Mutating a nanobody against a GIY-YIG domain-containing protein

The target was a GIY-YIG domain-containing protein from the Parcubacteria group.

Target sequence: MDSGIVYLLFSLKDHKTYLGSTDNLDRRMGEHNAGKTFSTKNRRPLKLVYKEIFDTILEARNRERYLKSRKGRKELRDIFISLNIGE

Starting nanobody, numbered sequentially along the chain: QVQLQESGGGLVQAGDSLRLSCTTSGSISSFLYMGWFRQAPGEEREFGASIFNRLGTDYADSVKGRFTISRDNAKNTVYLQMNSLKAEDTAVYYCAAVRPSPRNPDDTTTYWGQGTQVTVSS

The predicted pose of the binder on its target:
Amino acid sequence: MDSGIVYLLFSLKDHKTYLGSTDNLDRRMGEHNAGKTFSTKNRRPLKLVYKEIFDTILEARNRERYLKSRKGRKELRDIFISLNIGE
Amino acid sequence: QVQLQESGGGLVQAGDSLRLSCTTSGSISSFLYMGWFRQAPGEEREFGASIFNRLGTDYADSVKGRFTISRDNAKNTVYLQMNSLKAEDTAVYYCAAVRPSPRNPDDTTTYWGQGTQVTVSS
């Protein structure tokens, strides 16, 4: 399967998020947790809080690019809130 | 503004247990996350334990298996049960509550308590 995954991490240290995409989430999470990713090594521990699965890595990278846009960031925030906050 | 009040700190012996409490002025289900951090003298504040509203709990490796975070929504209170305490657990313990920032849609706001001292003697 040549799928792609967009994933959202929450830093338990700084309470900010990190958005990425990969064709192998288990490997990528291993890299993050081992401190092998420069942008997140000083932000550990990291928690996976959301993911989206796509048929291809290209689709996942396009989704990641959109979610990093002004409009996409609002959508991602709303998704994260809906998954976690509610009464 | 969100107000957080810690209680339950004190001086204990190694091997003892202690339960910290953190009470919020608002409903705890309105936060993304509540958690406990700790800071020993001369060190950075470090993550200890967290509880998300719907995404479960997480622990630092140094406390996993000894500390348990829990919450009581009716009392707007989060607890940290600390068992098998060690001298290395000596720190000021801070409660944190996190919500999305109203001014920045892709950022968060963290509210901190004033801290409660836990001292573990050998």

All structures and changes in binding described here came from computation, and none was measured.

The first step changed the binder's serine 27 to asparagine, at a CDR1 position with no lasting contact with the target. When binding was assessed, the variant was predicted to bind about as strongly as the starting design, which remained the running best. Asn27 found no steady partner either, which probably explains why exchanging these small polar residues mattered so little.

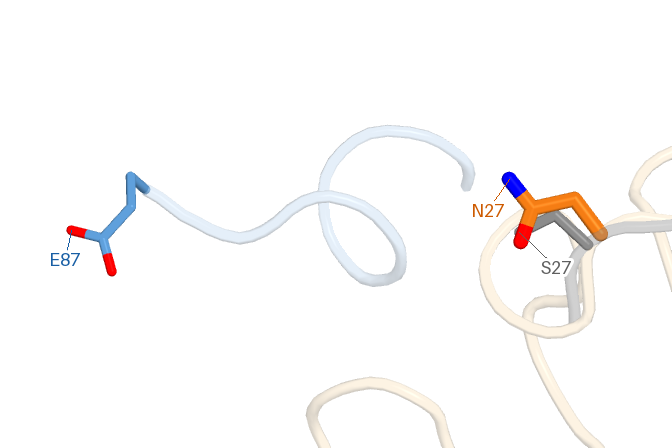
Serine 27 to asparagine near target Glu87, with the old side chain gray, the new one orange and target residues blue. The close-ups each come from a single predicted structure, whose polar contacts are dashed; the discussion ignores those that don't recur across predictions.

The second step changed arginine 54 to glutamate in CDR2. The arginine lay against target Asn84 and hydrogen-bonded to it through the backbone. Predicted affinity showed a steep decline from the running best. Glu54 rested on target Gly86 instead, and the binder's Asn53 also lost its backbone bond to Asn84, although Ser30 gained one. Reversing the charge near the target's acidic C-terminus may have unsettled the loop.

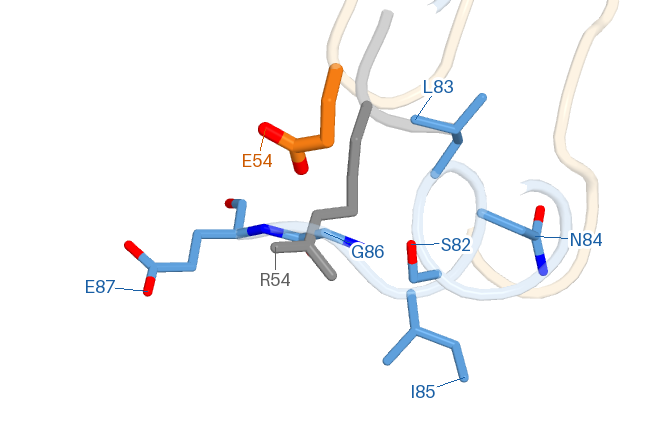
Arginine 54 to glutamate beside target residues Ser82 to Glu87.

The third step changed aspartate 58 to asparagine. This CDR2 aspartate touched target Leu12 and formed a salt bridge with target Lys47. Under this mutation, the modelled affinity moved downward. Asn58 kept both neighbors but offered the lysine only a neutral hydrogen bond, suggesting that the charge helped, at least in this version of the binder.

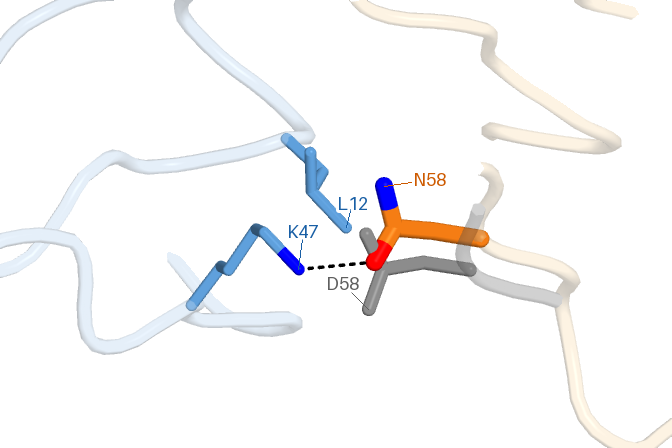
Aspartate 58 to asparagine with target Leu12 and Lys47.

The fourth step combined tyrosine 33 to glutamine in CDR1 with phenylalanine 52 to lysine in CDR2. Both rings lay against target Phe10 and Leu12, with the tyrosine also reaching His15 and the phenylalanine Lys47. As a result of the pair, predicted affinity decreased sharply, and the binder could not be placed reliably. Polar side chains probably suited this hydrophobic patch poorly, but the two effects could not be separated.

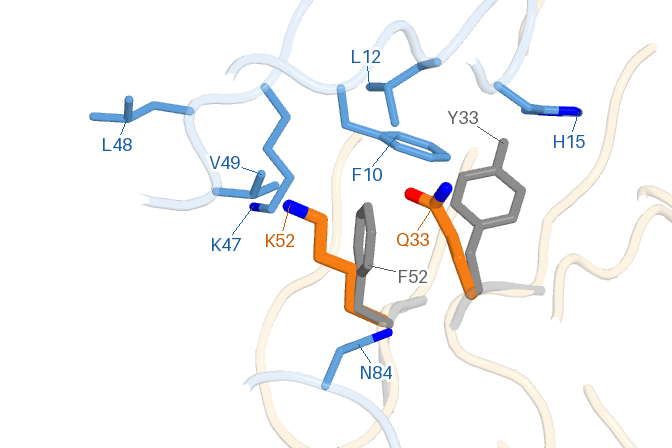
Tyrosine 33 to glutamine and phenylalanine 52 to lysine, laid onto the earlier design's pose near target Phe10, Leu12, His15 and Lys47.

The fifth step changed valine 98 to alanine in CDR3, where the valine sat against target His15. The variant was predicted to bind less strongly than the running best. Alanine, apparently too short to reach the histidine, made no steady contact, and the binder's contacts around target Asn84 also shifted.

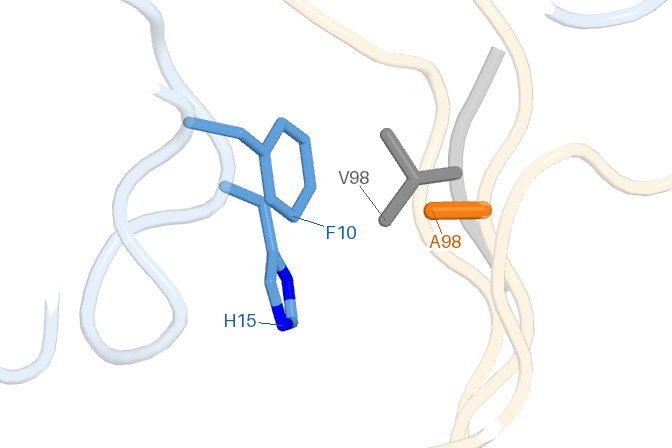
Valine 98 to alanine with target Phe10 and His15.

The sixth step paired leucine 32 to isoleucine in CDR1 with proline 105 to isoleucine in CDR3. The leucine touched target Phe80 and Asn84, bonding to the latter through its backbone, while the proline lay on target Lys74 and Arg77. Computed affinity showed an improvement, and this variant became the running best. Ile32 kept Phe80 and the backbone bond and reached target Ile85. Ile105 settled against target Thr17, Leu76, Arg77 and Phe80, a largely nonpolar site that plausibly welcomed a branched hydrocarbon side chain. Neither mutation was tested alone, so the credit belonged to the pair.

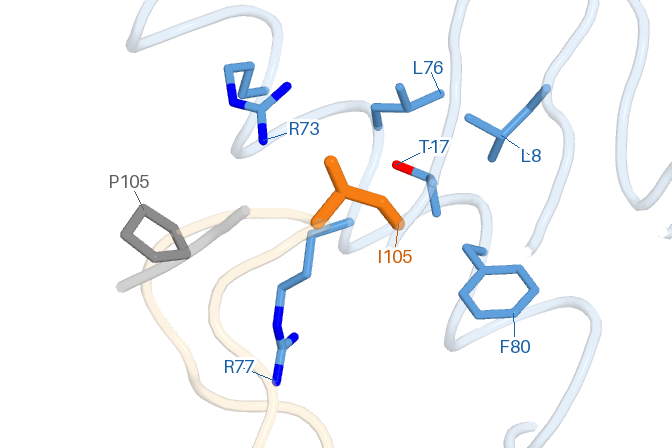
Proline 105 to isoleucine among target Leu8, Thr17, Arg73, Leu76, Arg77 and Phe80, with the old binder laid onto the new pose.

The seventh step changed tyrosine 33 to valine. The tyrosine covered target Phe10, Leu12 and His15 and now also hydrogen-bonded to the Leu12 backbone. Under this mutation, predicted affinity moved upward, and the valine was carried forward. Val33 touched only Phe10, but the neighboring Ile32 gained target Phe10 and Ile81 while leaving Ile85. A smaller side chain that was still hydrophobic may have let CDR1 seat better.

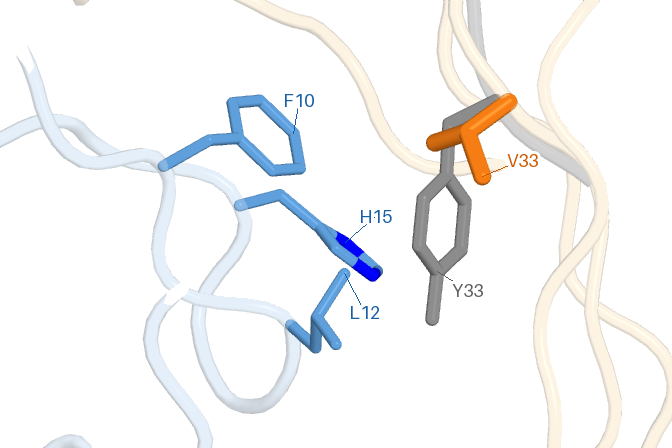
Tyrosine 33 to valine with target Phe10, Leu12 and His15.

The eighth step combined asparagine 53 to tyrosine in CDR2 with valine 98 to asparagine in CDR3. Asn53 touched target Asn84 and bonded to it through the backbone, and Val98 rested on target His15. As a result of these mutations, expected affinity decreased greatly. Tyr53 still touched Asn84 and bonded to its backbone, while Asn98 met target Phe10 and bonded to the His15 backbone. However, the binder's Asn104 and Thr108 lost hydrogen bonds to target Arg73 and His15, respectively. A polar residue at 98 may have disturbed CDR3, though the tyrosine could also have been responsible.

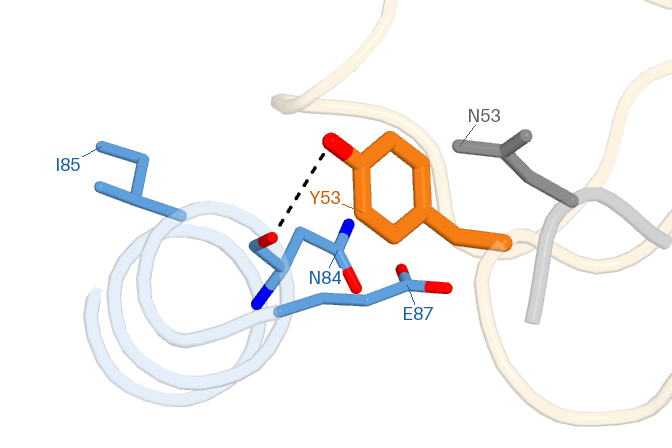
Asparagine 53 to tyrosine with target Asn84, Ile85 and Glu87.

The ninth step changed serine 101 to arginine in CDR3, where the serine's backbone hydrogen-bonded to target Arg77. The variant was predicted to bind more strongly and became the running best. Arg101 made only the same backbone bond. Elsewhere, the binder's Ile105 reached target Leu8, while Ile32 left target Ile81 and Thr108 lost its bond to target His15. These contacts did not clearly explain the gain.

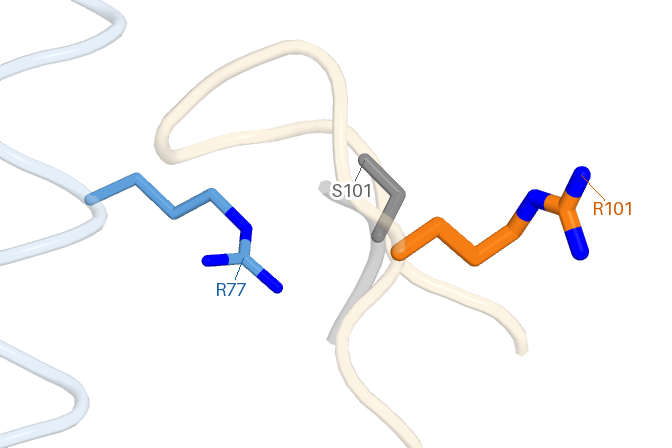
Serine 101 to arginine with target Arg77.

The tenth step changed arginine 54 to phenylalanine. The arginine still lay against target Asn84, held there by backbone hydrogen bonding. Modelled affinity showed a decline from the running best. Phe54 spread over target Asn84, Ile85 and Gly86 but lost that bonding. As with glutamate, replacing the arginine seemed to disturb the backbone's fit, and wider contact did not compensate.

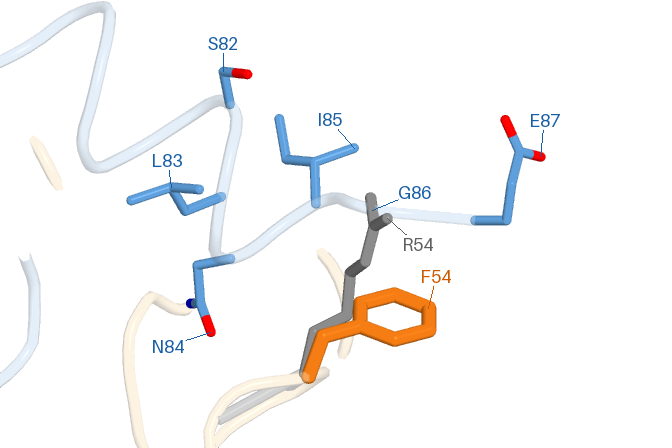
Arginine 54 to phenylalanine beside target residues Ser82 to Glu87.

The eleventh step changed phenylalanine 52 to asparagine, at a position touching target Phe10, Leu12, Lys47 and Asn84. Under this mutation, predicted affinity moved far downward, and no dependable binding arrangement emerged. The ring probably served as a hydrophobic anchor that a small amide could not replace.

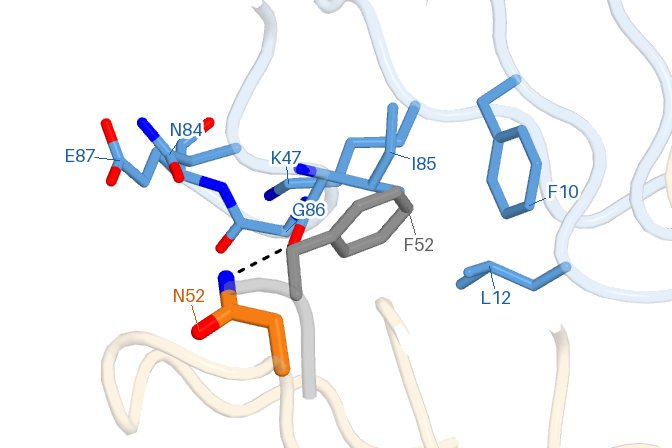
Phenylalanine 52 to asparagine near target Phe10, Leu12, Lys47 and Asn84.

The twelfth step changed isoleucine 105 to valine. The isoleucine contacted target Leu8, Thr17, Leu76, Arg77 and Phe80, and its backbone bonded to that of target Arg73. With the mutation, computed affinity essentially held, and the running best kept isoleucine. Val105 gave up Leu8 and Thr17 but retained the rest, suggesting that a branched hydrophobic group against the target helix mattered more than its full reach.

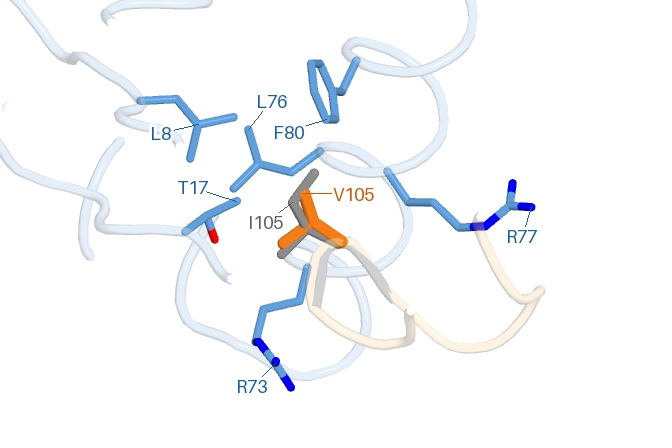
Isoleucine 105 to valine among target Leu8, Thr17, Arg73, Leu76, Arg77 and Phe80.

The thirteenth step paired isoleucine 32 to valine with aspartate 106 to serine. Ile32 touched target Phe10 and Phe80 and bonded to Asn84 through its backbone. Asp106, in CDR3, hydrogen-bonded to target Lys16 and Thr17 and formed a salt bridge with Arg73. The variant was expected to bind less strongly than the running best. Val32 traded Phe10 for target Ile85, Ser106 kept only a bond to Thr17, and the binder's Asn104 and Ile105 lost their bonds to Arg73. Removing the negative charge from this basic region was a plausible cause, but the valine may have contributed.

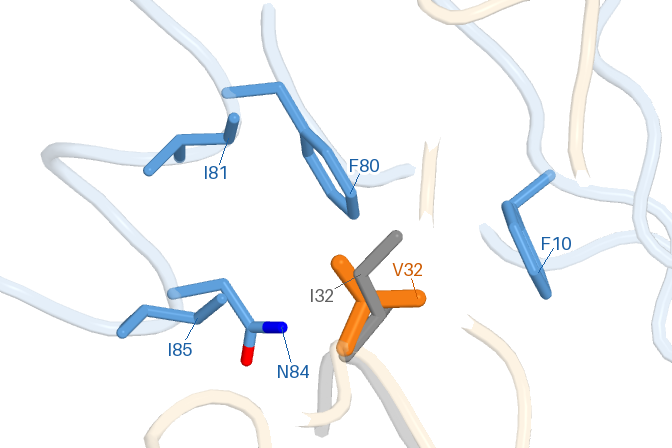
Isoleucine 32 to valine with target Phe10, Phe80, Ile81, Asn84 and Ile85.

The fourteenth step combined proline 102 to aspartate with isoleucine 105 to arginine, both in CDR3. The proline only grazed target Lys74 and Arg77, whereas the isoleucine filled the site around target Leu76 and Phe80. Predicted affinity showed a decline from the running best. Asp102 merely brushed Arg77, and Arg105 made no lasting contact. A positive charge probably fitted poorly in a nonpolar site flanked by arginines, although losing the rigid proline could also have mattered.

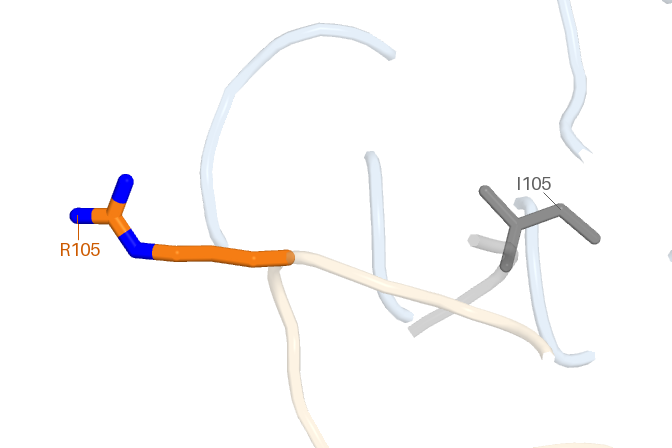
Isoleucine 105 to arginine, with the old binder laid onto the new pose and no target residue close enough to draw.

The fifteenth step again changed aspartate 58 to asparagine, now in the updated binder, where the aspartate still touched target Leu12 and paired with Lys47. Under this mutation, the modelled affinity did not move appreciably, and aspartate was retained. A hydrogen bond replaced the salt bridge just as before, so the local contacts did not explain the different outcome. The charge may have mattered less once other parts of the interface had changed.

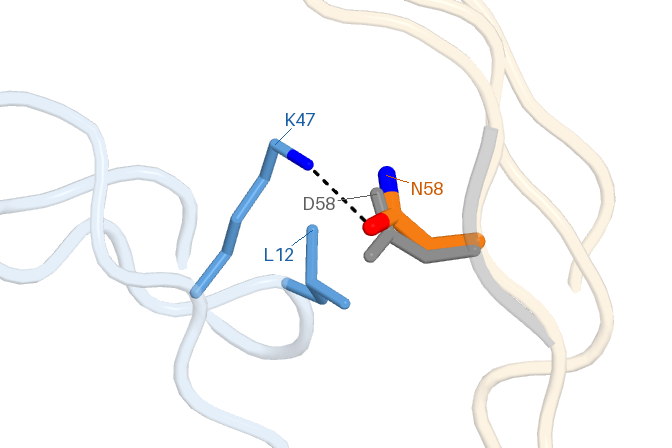
Aspartate 58 to asparagine in the updated binder, with target Leu12 and Lys47.

The sixteenth step changed leucine 55 to serine in CDR2. The leucine lay against target Val49 and Asn84, with a backbone bond to target Lys47. As a result of the mutation, predicted affinity decreased steeply. Ser55 kept the Lys47 bond and added one to Asn84 but no longer covered Val49, and the binder's Ile32, Phe52 and Asn53 all lost interactions with Asn84. The leucine's nonpolar bulk had probably braced this whole region.

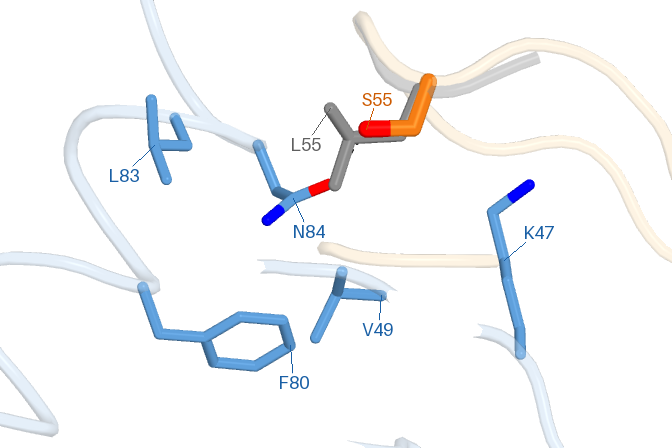
Leucine 55 to serine with target Lys47, Val49, Phe80, Leu83 and Asn84.

The seventeenth step paired arginine 54 to methionine with threonine 57 to tyrosine, both in CDR2. The arginine was hydrogen-bonded to target Asn84 through its backbone, and the threonine only skimmed target Lys47. The variant was predicted to bind far less strongly than the running best, and its position on the target was uncertain. This agreed with the earlier replacements of Arg54, though the bulky tyrosine could not be excluded as a cause.

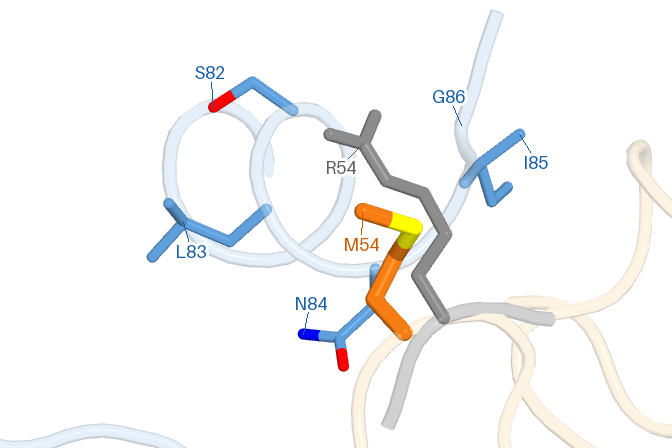
Arginine 54 to methionine beside target residues Ser82 to Gly86.

The eighteenth step combined serine 29 to glutamate in CDR1 with phenylalanine 52 to asparagine. The serine scarcely reached target Ile85, while the phenylalanine lay among target Phe10, Leu12, Lys47 and Asn84. Computed affinity showed a large decline, again without a trustworthy model of the complex. Asn52 alone had done the same, so it probably accounted for the loss, and the glutamate offered no evident rescue.

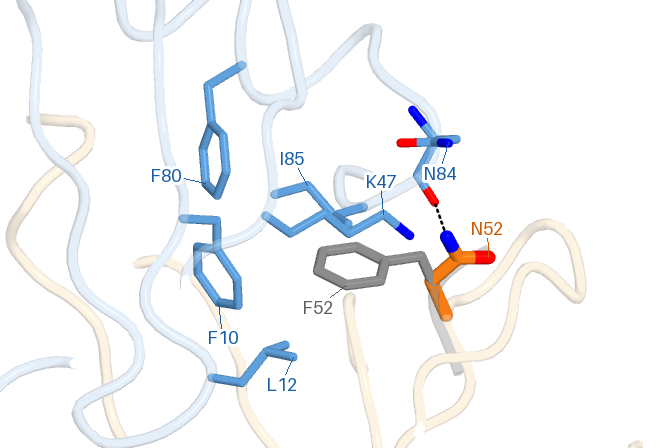
Phenylalanine 52 to asparagine near target Phe10, Leu12, Lys47, Phe80, Asn84 and Ile85.

The best design overall came from the ninth step and carried leucine 32 to isoleucine, tyrosine 33 to valine, serine 101 to arginine and proline 105 to isoleucine. It was predicted to bind far more strongly than the starting nanobody, with a confidently modelled interface.

Final sequence: QVQLQESGGGLVQAGDSLRLSCTTSGSISSFIVMGWFRQAPGEEREFGASIFNRLGTDYADSVKGRFTISRDNAKNTVYLQMNSLKAEDTAVYYCAAVRPRPRNIDDTTTYWGQGTQVTVSS

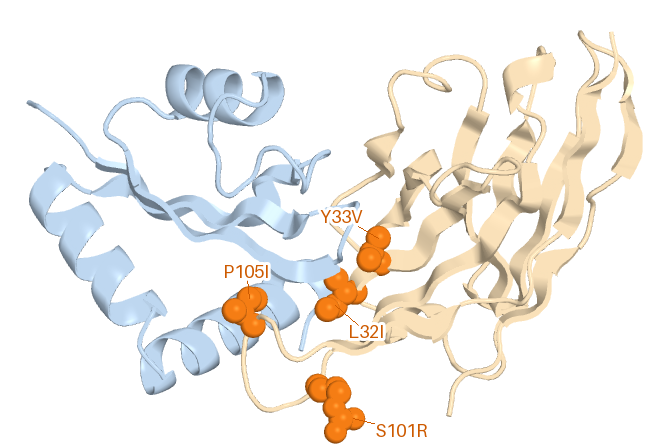
The whole final complex, with the target pale blue, the binder pale orange and the side chains that differ from the start as orange spheres.

Against this target, the predictions favored well-fitted hydrophobic side chains: on the binder, phenylalanine at 52 over target Phe10 and Leu12, leucine at 55 on target Val49, and isoleucine or valine at 105 against target Leu76 and Phe80. They also favored isoleucine at 32 with a compact valine at 33 beside target Phe10, and valine at 98 against target His15. Among polar positions, they favored keeping Asn53 and Arg54 at target Asn84 and Asp106 near target Lys16, Thr17 and Arg73, although the evidence for 53 and 106 came only from paired mutations. Arginine at 101 helped for unclear reasons, and the charge at 58 helped only in the starting design. The predictions argued against replacing Arg54, shortening Val98, or putting polar or charged residues at the hydrophobic anchors, even where they offered a new hydrogen bond.